The target, a phage head closure protein from Chloroflexota: MKPIAAGDLNEQVTIQTATVTRGTANAEVVTWADVATVWAKVVERGGREPILADRPVMLVSYEVTIRAGVTVTHSDRLTWGDKTLAIDTVTPYRTQGTIVLRCMEVEI

The starting design, a 71-residue minibinder: GPEEDREFVQRSLDEIIAAQREAGTLSMREAIYVLLVRIGRHREADPSSNGRRLIYLLVELVRAAAREARQ

Computed backbone of the complex, before any changes:
Amino acid sequence: MKPIAAGDLNEQVTIQTATVTRGTANAEVVTWADVATVWAKVVERGGREPILADRPVMLVSYEVTIRAGVTVTHSDRLTWGDKTLAIDTVTPYRTQGTIVLRCMEVEI
Amino acid sequence: GPEEDREFVQRSLDEIIAAQREAGTLSMREAIYVLLVRIGRHREADPSSNGRRLIYLLVELVRAAAREARQ
Repeated sequence: MKPIAAGDLNEQVTIQTATVTRGTANAEVVTWADVATVWAKVVERGGREPILADRPVMLVSYEVTIRAGVTVTHSDRLTWGDKTLAIDTVTPYRTQGTIVLRCMEVEI
Repeated sequence: GPEEDREFVQRSLDEIIAAQREAGTLSMREAIYVLLVRIGRHREADPSSNGRRLIYLLVELVRAAAREARQ
């Protein structure tokens, strides 16, 4: 396992959590709240092949490394600059004190 | 497996859109975020679920629904 140096965490990302409420016709509405803005290493993995069986779908992926000490779940999202990133995988590395998040950009 | 994942995402999206249409608040952007939350909760309840596939399906199916809604 490769340790991460503090100088490698040179980007800022904001972790956001969802609150879901229901309005008219039981329609769900999501409100996003900031949990934390943290230093991160962000590496683009763009052009990755999709896992859909019949048709390739191009989706830009990012590997985001942060220090441990924040709680992050697969229902949270990240913002990085003007990008919104869905969280695919949360992998803690307790020996290194880091969390590696594999993320995908969600375009609207 | 892949068929079950597709059915889950598609059914969830259809429910979200149907409620939005009845409420008069159709929004593909909101549908993406509601579906992301549902997928996240599903993944937390079932550790064997394939998160990458579910997110890819979300993007594919929402894009298809958005195209149909513009017609």

The site spanned several strands of the target and their neighbouring loops. Binder helix 1 rested against target Thr24, Ala25 and Ala27. Helix 2 crossed a hydrophobic patch formed by target Val20, Val30 and Trp32, with salt bridges to Glu28 and Asp88, while helix 3 covered target Leu52, Leu59 and Met104. All structures were predicted, and every binding outcome was computed from their interfaces rather than measured. The starting design served as the first lead.

Glu30Arg/Val37Leu, both in helix 2, greatly reduced predicted binding. Binder Glu30 had hydrogen-bonded to the backbone of target Val30, and Val37 had sat in the hydrophobic patch. The variant could not be placed reliably on the target, so the effects of the charge reversal and the longer side chain remained unclear.

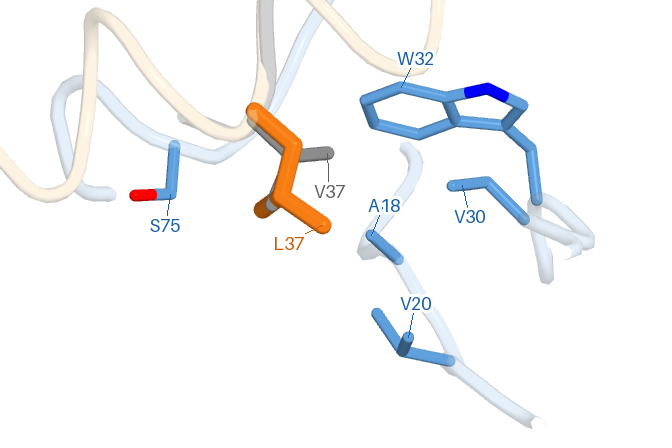
Val37Leu, with the old side chain in gray, the new one in orange, and target residues including Val20, Val30 and Trp32 in blue. In every panel, a dashed line is a polar contact in that particular model; a bond that most other predictions lack is treated as absent in the text.

With Glu30Lys/Arg41Glu, predicted binding was also sharply reduced. Both substitutions reversed a charge on helix 2, where Arg41 had only grazed target Val20 and Ser75. No dependable complex emerged. A positive residue at position 30 was common to this variant and the previous one, but was never tested alone.

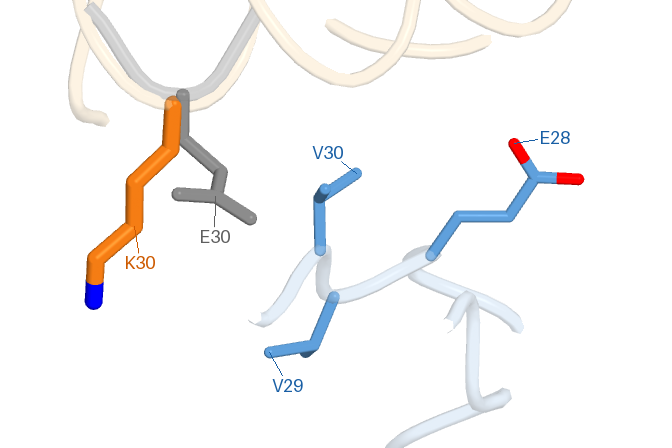
Glu30Lys beside target Glu28, Val29 and Val30.

Ala19Tyr/Arg52Tyr, in helices 1 and 3, strongly reduced predicted binding. Binder Ala19 had fitted against target Ala27, and Arg52 had formed a salt bridge with target Asp88. Crowding at the first position or loss of charge at the second could have been responsible, though the modelled arrangement was too uncertain to tell.

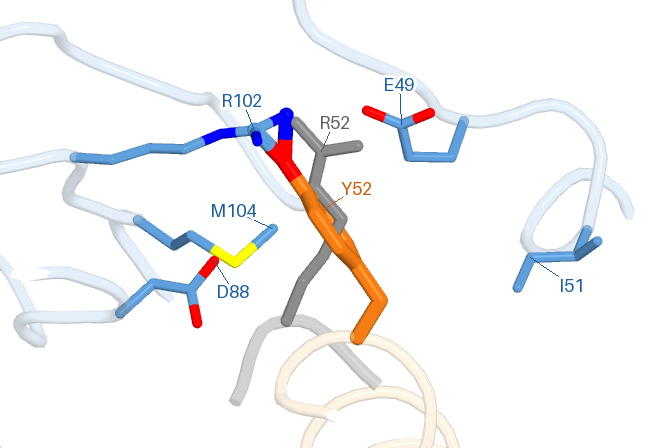
Arg52Tyr near target Ile51, Asp88 and Arg102.

Predicted binding was much reduced by Glu22Val/Arg38Phe, in helices 1 and 2. Binder Glu22 had touched target Ala25, while Arg38 had paired with target Glu28. Phenylalanine cannot form that salt bridge, a plausible cost, but there was no trustworthy pose to inspect.

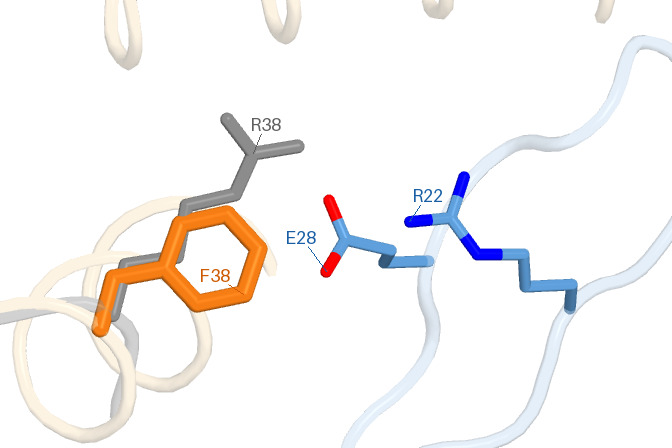
Arg38Phe overlaid on the earlier design's pose, with target Arg22 and Glu28.

Leu36Phe/Arg43Tyr put two aromatic rings on helix 2 and greatly reduced predicted binding. Binder Leu36 had contacted target Ala86. Arg43 had made a salt bridge to target Asp88 and hydrogen bonds to His74 and the backbone of Ile87 and Asp88. Tyrosine probably could not reproduce this network, although the variant's placement was unresolved.

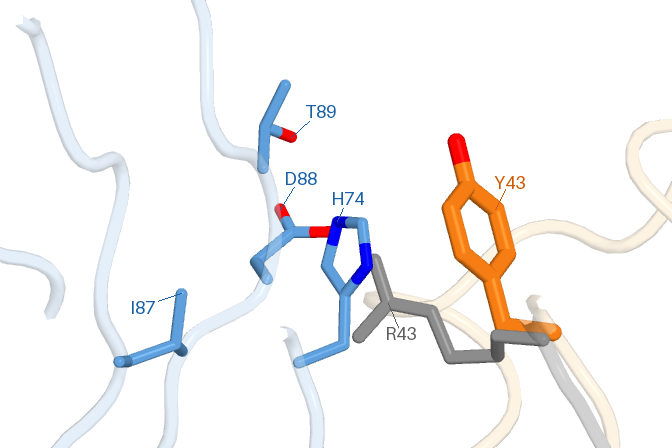
Arg43Tyr overlaid on the earlier design's pose, with target His74, Ile87 and Asp88.

For Glu44His/Arg63Glu, in helices 2 and 3, predicted binding was reduced. Binder Glu44 had hydrogen-bonded to target His74, whereas His44 found no stable partner. Glu63 gained contact with target Ile108, but binder Val37 and Arg43 each lost part of their hold. These losses apparently outweighed the gain, and the starting design remained the current lead.

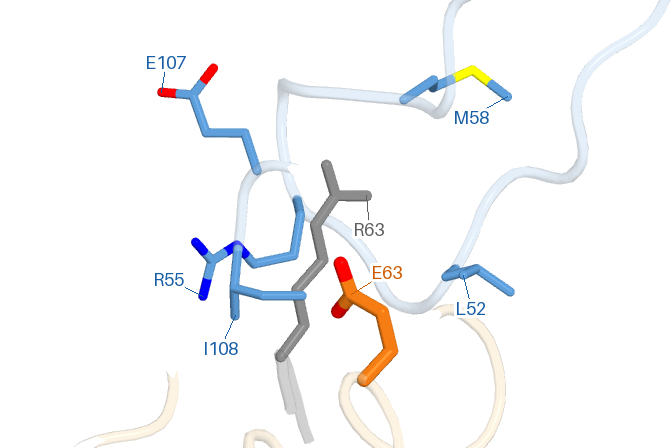
Arg63Glu near target Met58, Glu107 and Ile108.

Ile32Arg/Val37Trp, both in helix 2, greatly improved predicted binding. Where binder Ile32 had touched target Ile108, Arg32 lay along Val106 and Glu107 and hydrogen-bonded to the Val106 backbone. Arginine suits such a loop because its long stem can pack while its tip donates hydrogen bonds. Trp37 kept contact with target Val20 and exchanged Val30 and Trp32 for Ala18 and Glu28. Elsewhere, binder Tyr33 and Glu44 gained hydrogen bonds to target Glu107 and Ser75, respectively, while Glu30 lost its own. Neither substitution could be credited alone, and both were carried forward in the current lead.

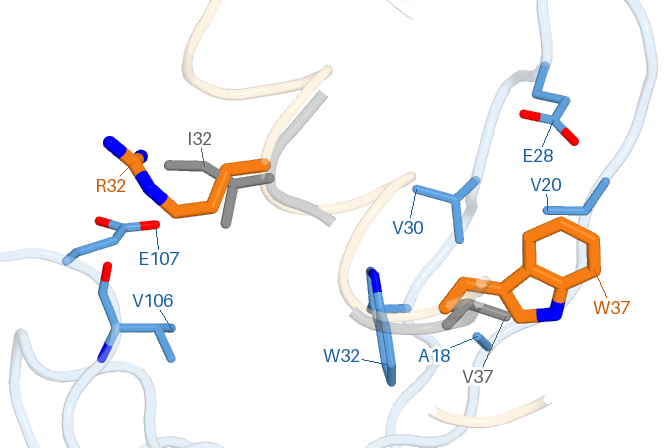
Ile32Arg/Val37Trp with target Ala18, Val20, Glu28, Val106 and Glu107.

Against this lead, Glu44Arg/Tyr56Ala sharply reduced predicted binding. Binder Arg44 leaned on target His74 in place of the hydrogen bond to Ser75. In helix 3, Tyr56 had packed against target Ile51 and Leu59, but alanine only brushed Ile51 and Leu52. The binder also shifted, and helix 1 lost contacts with target Thr24, Ala25 and Ala27.

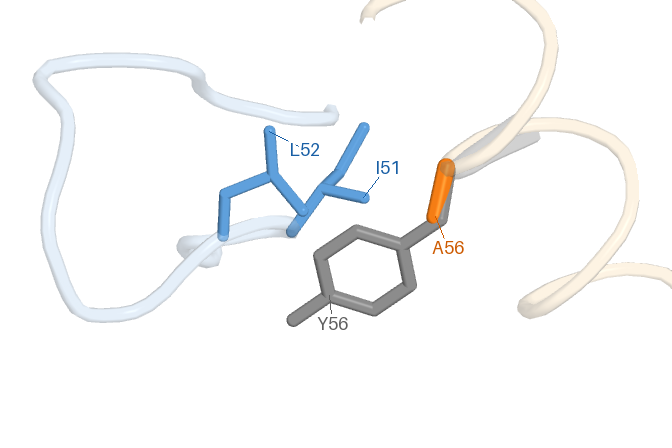
Tyr56Ala near target Ile51 and Leu52, with the old binder laid onto the new pose.

Tyr33Leu/Glu44Leu, in helix 2, left predicted binding much reduced. Binder Leu33 contacted target Trp32 and Ile108, and Leu44 contacted Ser75, but neither side chain could keep the former hydrogen bonds to Glu107 and Ser75. Binder Arg32 also lost its bond to the target backbone. Nonpolar contact seemed a poor replacement for these polar links.

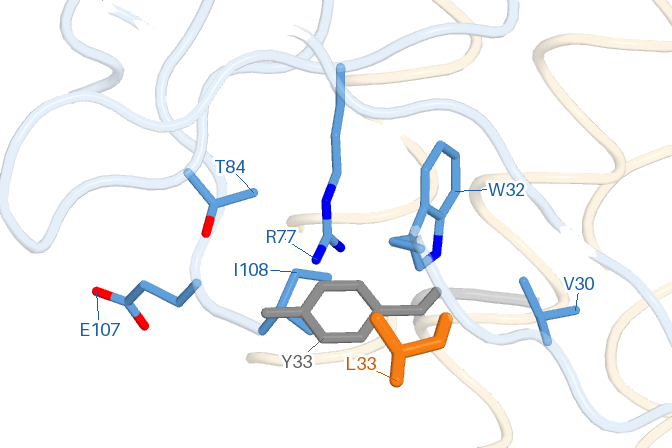
Tyr33Leu among target Trp32, Arg77, Glu107 and Ile108.

Another helix 2 pair, Glu30Ile/Arg38Met, strongly reduced predicted binding and yielded no reliable complex. In the current lead, Glu30 scarcely reached target Val30, whereas Arg38 still paired with target Glu28. Methionine is long but uncharged, so the missing salt bridge was the likelier cause.

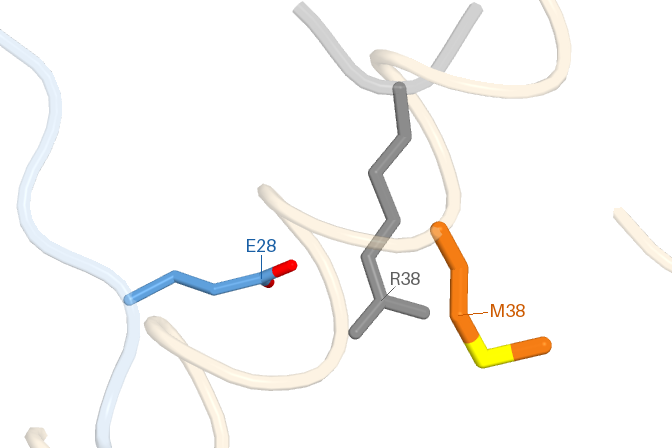
Arg38Met overlaid on the earlier design's pose, with target Glu28.

Predicted binding was greatly reduced with Ile16Ser/Arg38Pro, which could not be positioned with confidence. Ile16, in helix 1, had made only glancing contact with target Glu28. Proline removed the salt bridge to that same residue and, lacking a backbone amide hydrogen, may also have distorted helix 2.

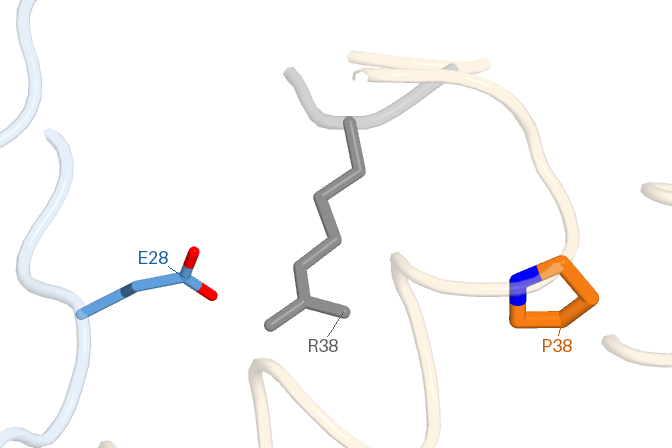
Arg38Pro and target Glu28, shown in the earlier design's pose.

Val34Asn/Gly51Arg, in helices 2 and 3, reduced predicted binding by a wide margin. Binder Val34 had nestled against target Glu28 and Val30, but the polar asparagine hardly met Val30. Arg51 reached target Met104, where glycine had merely skirted Asp88. The binder moved and helix 1 lost packing, perhaps through the added bulk, the weaker contact at position 34, or both.

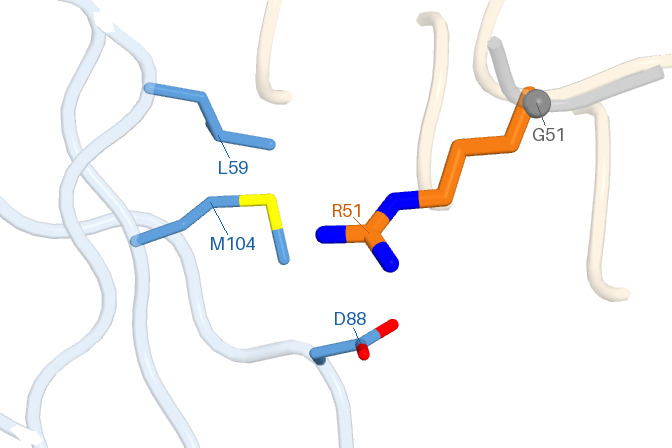
Gly51Arg near target Leu59, Asp88 and Met104, with the old binder laid onto the new pose.

Tyr56Ala/Glu60Ala shortened two helix 3 side chains and left predicted binding essentially unchanged. Binder Ala56 retained contact with target Ile51 but not Leu59, position 60 stayed peripheral, and Trp37 picked up target Val30. The tyrosine ring thus appeared dispensable, which pointed to Glu44Arg as the more probable liability in Glu44Arg/Tyr56Ala. The current lead was kept.

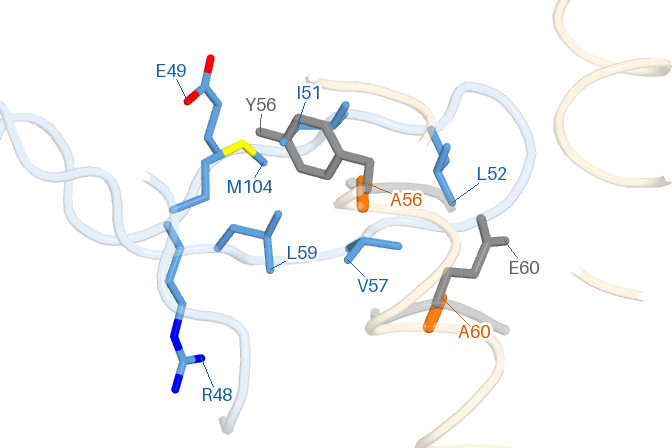
Tyr56Ala/Glu60Ala with target Ile51, Leu52, Val57 and Leu59.

With Arg29Asn/Arg32Val, in helix 2, predicted binding was sharply reduced. Binder Arg29 had formed a salt bridge with target Glu107, while Asn29 made no lasting contact. Val32 touched target Ile108 but could not hydrogen-bond to the Val106 backbone, and binder Tyr33 lost Glu107. Despite gains elsewhere, the polar attachment to this loop appeared hard to replace.

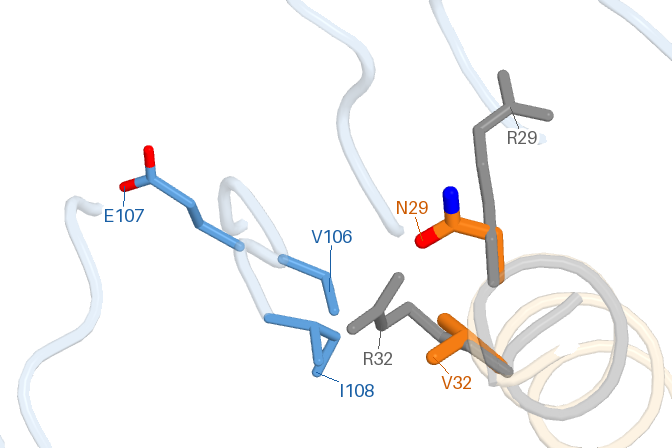
Arg29Asn/Arg32Val beside target Val106, Glu107 and Ile108.

Ala19Tyr/Glu60Lys, in helices 1 and 3, greatly reduced predicted binding, with no credible placement of the binder. Glu60 had lain at the edge of target Leu52 and had tolerated alanine, though lysine might behave differently. Both variants containing Tyr19 fared poorly, suggesting little room for a ring against target Ala27.

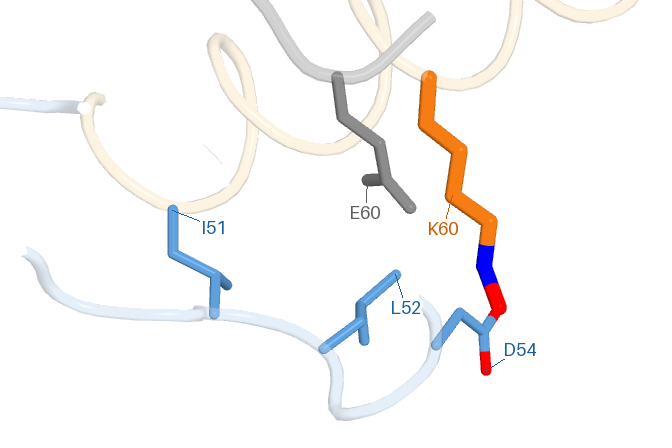
Glu60Lys near target Ile51, Leu52 and Asp54.

Tyr33Asp/Trp37His, both in helix 2, improved predicted binding. Binder Tyr33 had rested on target Arg77 and hydrogen-bonded to Glu107. Asp33 instead formed a salt bridge with Arg77, packed against target Trp32 and hydrogen-bonded to it through the binder backbone. The smaller ring of His37 kept target Ala18 and Val20 and traded Glu28 for Val30. Binder Arg32 added contacts with target Thr84 and Ile108 but approached the like-charged Arg77, a repulsion that Asp33 may have eased. The two substitutions were carried forward together, their separate contributions unknown.

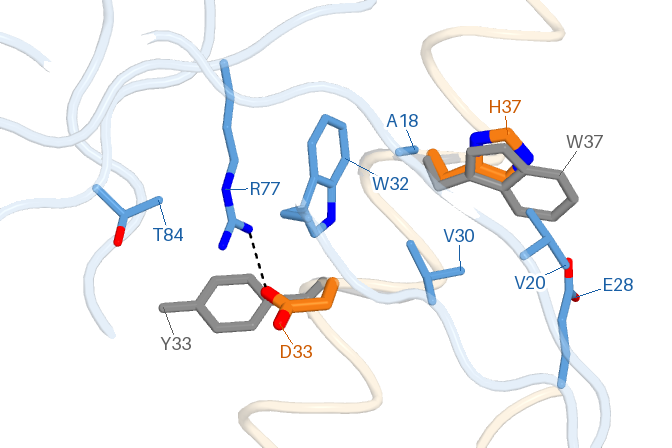
Tyr33Asp/Trp37His with target Ala18, Val20, Val30, Trp32 and Arg77.

The best design overall carried Ile32Arg/Tyr33Asp/Val37His relative to the start, with greatly improved predicted binding and a confidently modelled interface.

Its sequence: GPEEDREFVQRSLDEIIAAQREAGTLSMREARDVLLHRIGRHREADPSSNGRRLIYLLVELVRAAAREARQ

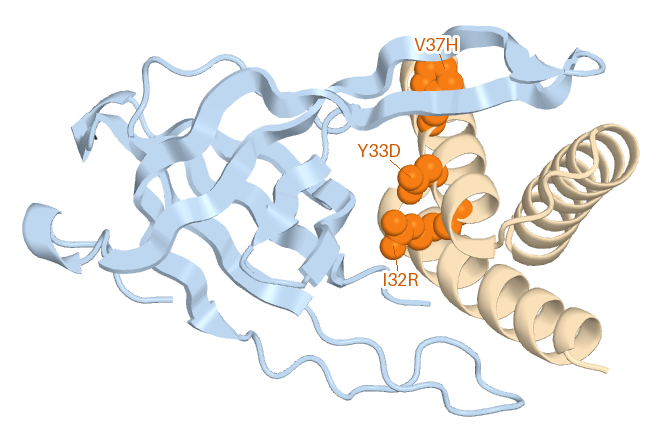
The whole final complex, with the target in pale blue, the binder in pale orange and side chains that differ from the start as orange spheres.

Taken together, the predictions favored an interface carried largely by binder helix 2. They preferred arginine at position 32 to reach the target Val106 backbone, and aspartate at 33 facing target Arg77, combined with a compact ring at 37 over target Ala18, Val20 and Val30. They also favored keeping nonpolar Val34, Arg38 and Arg43 opposite target Glu28 and Asp88 in the case of the two arginines, and Glu44 as a hydrogen-bond partner for target Ser75. Small residues at 19 and 23 seated helix 1, while binder Ile55, Leu58, Val59 and Val62 supplied hydrophobic packing from helix 3, although those helix 3 positions and Ala23 were never varied. Binder Tyr56 and Glu60 could be trimmed together at no evident cost.

The predictions disfavored variants with bulk at binder position 19 or 51, a positive charge at 30, a polar residue at 34, or replacement of Arg32, Arg38, Arg43, Arg52 or Glu44. Because every substitution came paired with another, these cautions remained inferences, best supported at positions 38 and 44, where several different replacements all accompanied reduced predicted binding.